# Shaping a nanobody against a RelE/ParE family toxin

The target is a type II toxin-antitoxin system RelE/ParE family toxin from Cytophagales: MGEGKLYKIVIARPATIRYQEHVLSYLYDNFTFERASRIDENIIKTASTLSSKPARGRREKYLLGAEEDFRFILHKETRYFEIKIIYYIKEKESTVYVTDFFPTRMDPQRIIDNQ

The starting binder is a 123-residue nanobody (VHH): EVQLVESGGGVVQPGGSLRLSCAASGFTFSKYIMYWYRQAAGIERELIASIGSGGSTDYVDSVKGRFTISRDNSENTMYLQMNSLRAEDTGLYYCASSRLENDGDGGILVSYWGQGTLVTVSS

The two are predicted to dock like this:
Amino acid sequence: MGEGKLYKIVIARPATIRYQEHVLSYLYDNFTFERASRIDENIIKTASTLSSKPARGRREKYLLGAEEDFRFILHKETRYFEIKIIYYIKEKESTVYVTDFFPTRMDPQRIIDNQ
Amino acid sequence: EVQLVESGGGVVQPGGSLRLSCAASGFTFSKYIMYWYRQAAGIERELIASIGSGGSTDYVDSVKGRFTISRDNSENTMYLQMNSLRAEDTGLYYCASSRLENDGDGGILVSYWGQGTLVTVSS
Repeated sequence: MGEGKLYKIVIARPATIRYQEHVLSYLYDNFTFERASRIDENIIKTASTLSSKPARGRREKYLLGAEEDFRFILHKETRYFEIKIIYYIKEKESTVYVTDFFPTRMDPQRIIDNQ
Repeated sequence: EVQLVESGGGVVQPGGSLRLSCAASGFTFSKYIMYWYRQAAGIERELIASIGSGGSTDYVDSVKGRFTISRDNSENTMYLQMNSLRAEDTGLYYCASSRLENDGDGGILVSYWGQGTLVTVSS
């Protein structure tokens, strides 16, 4: 309908740690301060879109056996830098829990380990 | 209390112009990414433009070249200048904001939304 449900977005501690230790570290090591700051904001912008229609994300195949129904959306910044934003939805709470900001060039076993 | 209040909507003919404003209060406006969304009847709300805390802008293709997002941090206000309006631009226009706030044990993506201002493009 025209009113569309809106969700709160909570960033879980493992996602915060991944973001700080891998994503931000990579950005500031490989780009100018201005560009790294812009990319940082672009990733947050993509995560913010989960407030609307979060069920659109694909199911995360590395977590199919987990208790929660993990999904992801992609943030593609360059052909060499792409982030899976991994999350699940608590519908009764109208809340999206982001559990990982996963650089897709990393070993996908680390998705499982981050749980 | 946080508020985002949109204004400037109205009825305009195709090809016309409107300027929307979003007045913000209750948070440190200059640190937030700001957005314009629109929602036409029967369609999901869509992001159309964004402006970062440092002023960088992005637009969806359907409004590129016609709409300009801007912000005035001294007035805690964001704007959307809409030119060359088309019938498909008709809808409810929302301003929104976000910021990732990290407290050491996790983070919260803080998001705020306005109530919307109506734009009708009709001949």

The site combines a target strand (I9 to I11), helical residues including R13, E41, I44, K45 and S48, and neighbouring loops. Numbering is sequential along each chain, with no antibody scheme.

Every structure and binding outcome here is computed rather than measured. Each design is compared with the baseline, the best so far. Initially this is the starting nanobody, which cannot be placed reliably on the target.

## Design 1

What is the verdict on S to I at position 98, in CDR3?

It is predicted to be detrimental. A small hydroxyl side chain becomes a branched hydrocarbon, but neither version docks convincingly, so contacts cannot explain the decline.

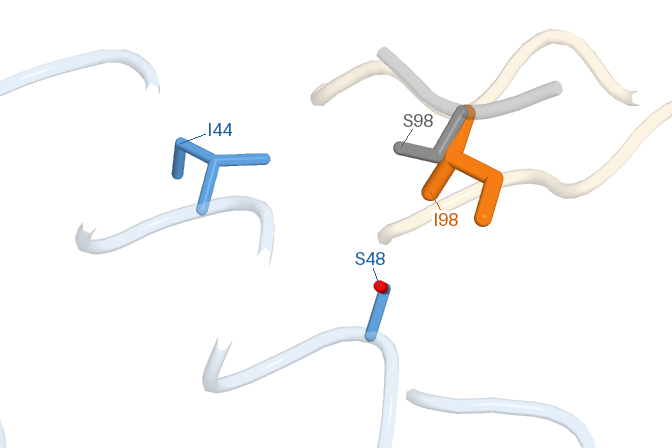
S to I at position 98, with the old side chain gray, the new one orange, and target I44 and S48 blue. The close-ups each come from a single predicted structure, whose polar contacts are dashed; the text follows the consensus of the predictions, so the two can differ.

## Design 2

Does I to V at position 33, in CDR1, improve, impair or maintain binding?

It likely impairs binding, by this prediction. Valine keeps the branching but is one carbon smaller. With placement still uncertain, no particular contact can be blamed.

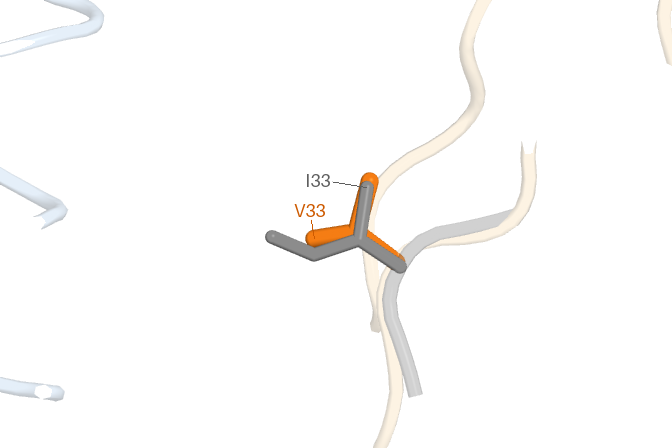
I to V at position 33, with the old binder laid onto the new pose and no target residue close enough to draw.

## Design 3

Do G to N at position 52 and D to G at position 58 make the binder stick better?

No, predicted binding worsens. CDR2 gains an amide and loses a negative charge, but there is no dependable complex in which to interpret either mutation.

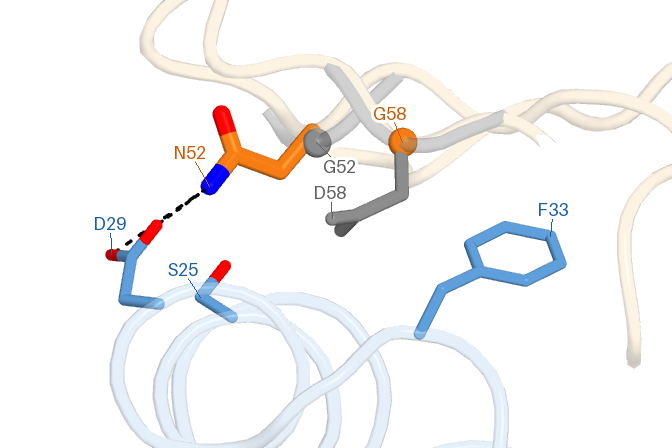
G to N at position 52 and D to G at position 58 with target S25, D29 and F33, the old binder overlaid on the new pose.

## Design 4

Would G to A at position 54 and G to E at position 106 change binding from the baseline?

Yes, it is expected to weaken. Replacing these glycines may restrict CDR2 and CDR3, though the poses are too uncertain to tell.

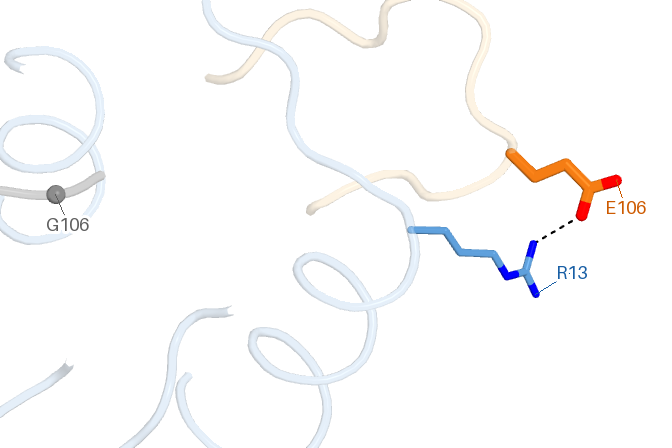
G to E at position 106 with target R13, the old binder overlaid on the new pose.

## Design 5

How would you characterise T to E at position 57 with L to T at position 109?

The pair is unfavourable: computed binding suffers. CDR2 gains a charge, and a CDR3 side chain becomes smaller and more polar. Again, no trustworthy contacts explain the result.

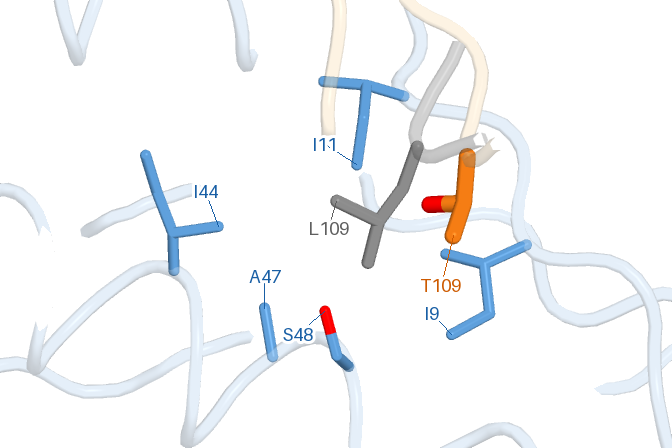
L to T at position 109 with target I9, I11, I44, A47 and S48.

## Design 6

Is it true that L to I at position 109 leaves binding unaffected?

No, predicted binding rises sharply, and this becomes the baseline. The nanobody now has a well-defined pose. Its I109 makes a backbone-to-backbone hydrogen bond with target I9 and nestles against target I9, I11, A47 and S48.

Leucine and isoleucine are the same size, but isoleucine branches nearer the backbone and favours extended conformations. That plausibly helps CDR3 pair with the target strand. Threonine also branches there, so Design 5 hints that hydrophobic bulk matters too, although its second mutation clouds the comparison.

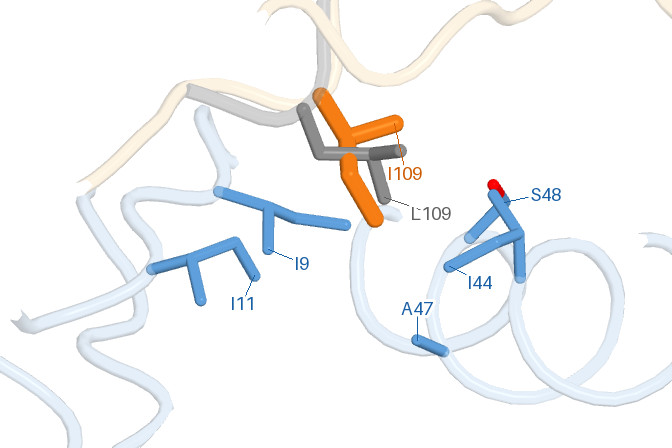
L to I at position 109 with target I9, I11, I44, A47 and S48.

## Design 7

What is the verdict on S to N at position 98 with G to S at position 107?

They are predicted to be highly detrimental. In the baseline, binder S98 hydrogen-bonds to target S48, and binder G107 pairs its backbone with that of target I11. The variant has no reliable pose. Either larger side chain might crowd this close approach.

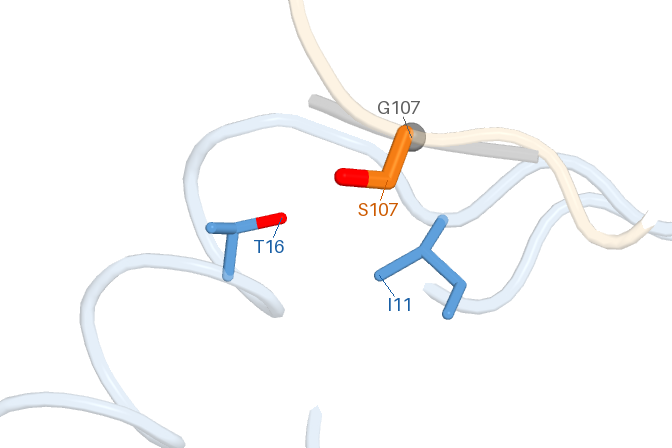
G to S at position 107 with target I11 and T16.

## Design 8

Do Y to F at position 35 and S to T at position 53 improve, impair or maintain binding?

They are expected to improve it, and both join the baseline. Without its hydroxyl, the CDR1 ring rests against target S48, where tyrosine meets target K45. In CDR2, T53 keeps serine's backbone and side-chain hydrogen bonds to target E41 and adds packing against it.

Binder S50 loses a hydrogen bond to target K45. Better packing may outweigh that loss, but neither mutation can be credited alone.

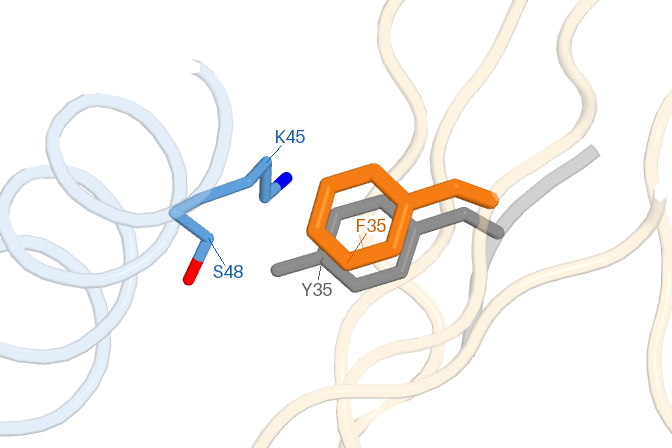
Y to F at position 35 with target K45 and S48.

## Design 9

Does the binder hold on better with I to N at position 33 and D to Y at position 105?

No, modelled binding is far worse. Baseline I33 lies against target E41, I44 and K45, while binder D105 has a backbone hydrogen bond to target R13. The variant no longer docks convincingly. Polar asparagine may poorly match the hydrocarbon portions of those helix residues, though the bulky tyrosine could also be responsible.

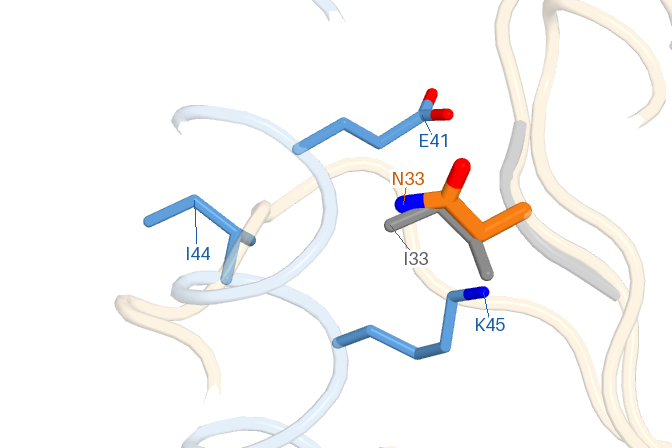
I to N at position 33 with target E41, I44 and K45, the variant laid onto the earlier pose.

## Design 10

Would S to I at position 111 make the nanobody bind any differently?

No, predicted binding is essentially the same, so the baseline stays. This CDR3 serine has no steady target contact, whereas isoleucine reaches target I9. An added hydrophobic contact does not guarantee a gain.

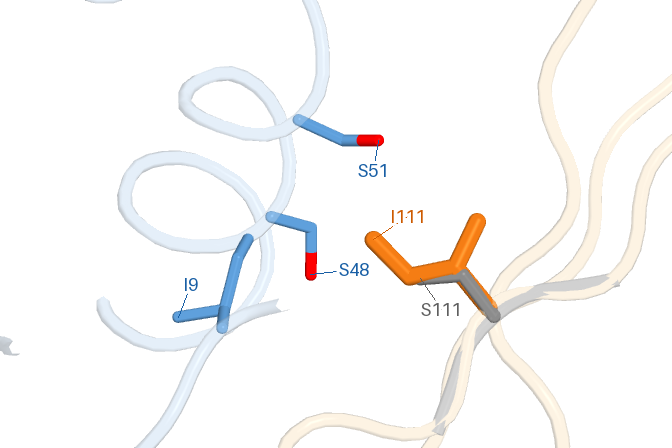
S to I at position 111 with target I9, S48 and S51.

## Design 11

How would you characterise G to A at position 106?

It is strongly unfavourable to predicted binding. Binder G106 only brushes target I11 and R13, yet one added methyl group leaves the pose unresolved. The loop may need backbone angles that suit glycine, or may lack room for a side chain.

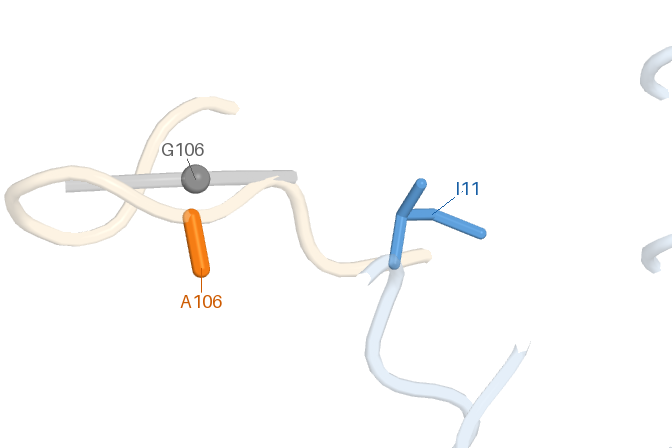
G to A at position 106 with target I11.

## Design 12

Is binding unaffected by I to L at position 33 with S to N at position 98?

No, computed binding drops steeply. The baseline's I33 packing on the helix and S98 hydrogen bond to target S48 give way to an uncertain placement. Asparagine at 98 also appears in Design 7, making it a suspect, but leucine's different shape may contribute.

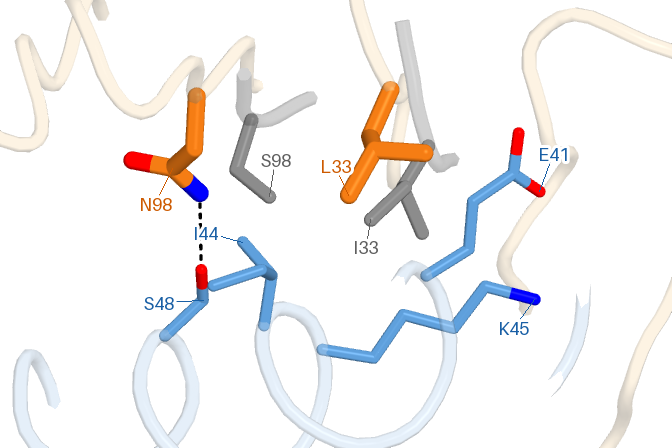
I to L at position 33 and S to N at position 98 with target E41, I44, K45 and S48.

## Design 13

What is the verdict on G to D at position 104 with S to I at position 111?

They are predicted to be beneficial, and both enter the baseline. Neither original CDR3 residue contacts the target steadily. Now binder I111 sits against target I9, and binder D104 grazes target R13.

Since I111 alone is neutral in Design 10, the gain seems to need D104, by itself or together with I111. Attraction between aspartate and arginine is plausible, although no salt bridge appears.

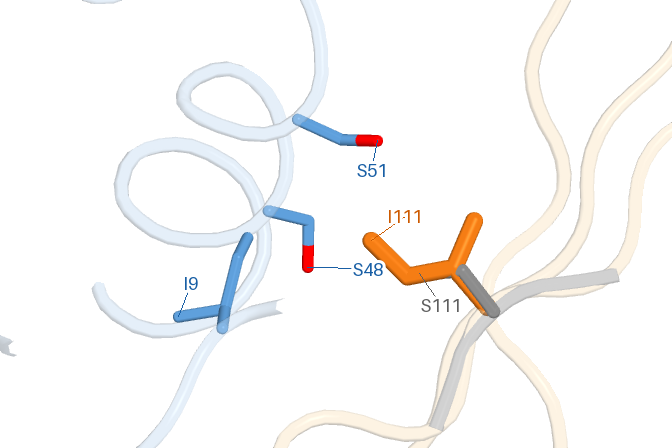
S to I at position 111 with target I9, S48 and S51.

## Design 14

Do I to N at position 33 and I to W at position 51 improve, impair or maintain binding?

They are expected to impair it greatly. Binder N33 still meets target K45 but loses isoleucine's packing against target E41 and I44. In CDR2, W51 gives up a faint contact with target K45.

Elsewhere, binder T53 loses its backbone hydrogen bond to target E41, and binder I111 leaves target I9. Binder E44 gains packing against target E3, and binder S50 and S56 gain hydrogen bonds to target K45 and N42, respectively. This suggests a shifted fit whose new contacts fail to compensate.

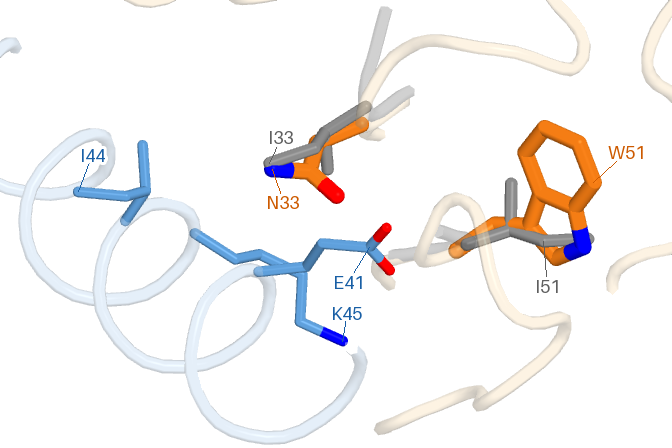
I to N at position 33 and I to W at position 51 with target E41, I44 and K45.

## Design 15

Do S to R at position 98 and L to S at position 100 give a better grip?

No, predicted binding is much worse. Baseline S98 bonds to target S48 and its L100 leans on target I44, whereas the variant cannot be placed reliably. Arginine may be too long, and serine may leave a hydrophobic patch uncovered.

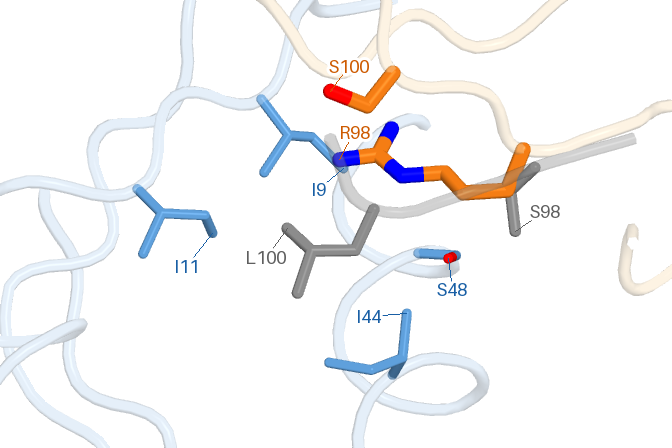
S to R at position 98 and L to S at position 100 with target I9, I11, I44 and S48, the variant laid onto the earlier pose.

## Design 16

Would S to Q at position 50 change binding from the baseline?

Yes, it is modelled as far weaker. This CDR2 serine only skims target K45, yet glutamine leaves no credible pose. Space here may be too tight for the longer side chain.

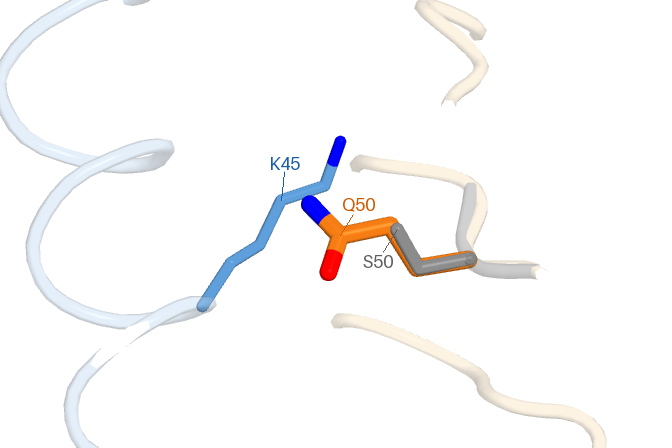
S to Q at position 50 with target K45, the variant laid onto the earlier pose.

## Design 17

How would you characterise T to I at position 53 with G to T at position 107?

The pair is very unfavourable: predicted binding suffers badly. Binder I53 keeps the backbone hydrogen bond to target E41 but loses the hydroxyl's bond and the packing. Binder T107 retains backbone pairing with target I11 and adds packing there.

Binder I111 also gains contact with target S48, while binder R45 loses its backbone hydrogen bond to target S52. The lost polar bonds, or strain from replacing glycine, may outweigh the extra packing.

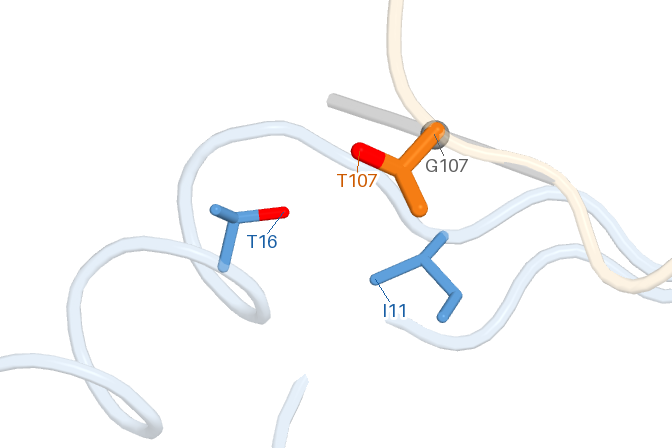
G to T at position 107 with target I11 and T16.

## Design 18

Is it true that S to Q at position 98 and L to F at position 100 leave binding unaffected?

No, computed binding falls sharply. The original residues meet target S48 and I44, respectively, but their replacements yield no dependable complex. Both are larger, so crowding against the helix is a reasonable guess.

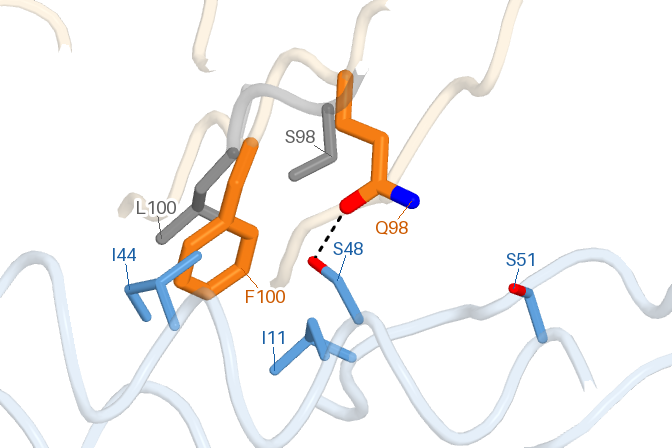
S to Q at position 98 and L to F at position 100 with target I11, I44, S48 and S51.

## What this target wants

Design 13 is the best overall, with a confidently modelled interface and far better predicted binding than the start. Its mutations give it F35, T53, D104, I109 and I111.

Its sequence is: EVQLVESGGGVVQPGGSLRLSCAASGFTFSKYIMFWYRQAAGIERELIASIGTGGSTDYVDSVKGRFTISRDNSENTMYLQMNSLRAEDTGLYYCASSRLENDDDGGIIVIYWGQGTLVTVSS

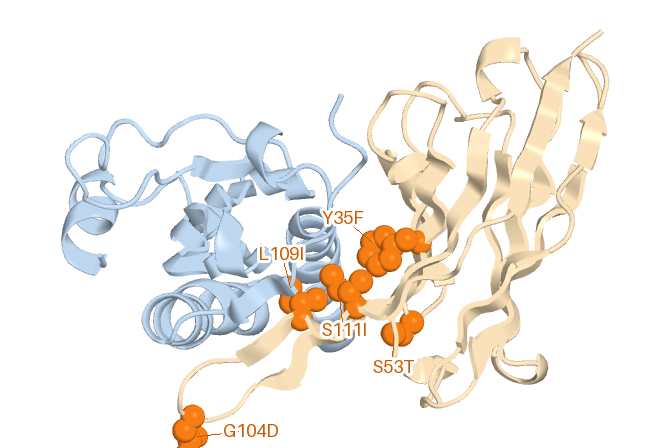
The whole final complex, with the target pale blue, the binder pale orange, and side chains that differ from the start as orange spheres.

Along the target strand, the predictions favour a CDR3 that pairs backbones through G107 and I109 and covers target I9 to I11 with I108, I109 and I111. The clearest preference is for hydrophobic, beta-branched isoleucine at 109. An acidic residue at binder position 104, near target R13, appears helpful.

Against the target helix, they favour hydrophobic packing from binder I33, F35 and L100, with small hydroxyl side chains at 53 and 98 bonding to target E41 and S48. Binder D58 adds a salt bridge to target K45, and framework residues Q39, E44, R45 and W113 engage the target's loops.

The predictions argue against enlarging binder S50 or G106, however slight their contacts. They also discourage larger residues at binder positions 98 and 107, or replacing its I33 or L100, although that evidence comes mostly from paired mutations.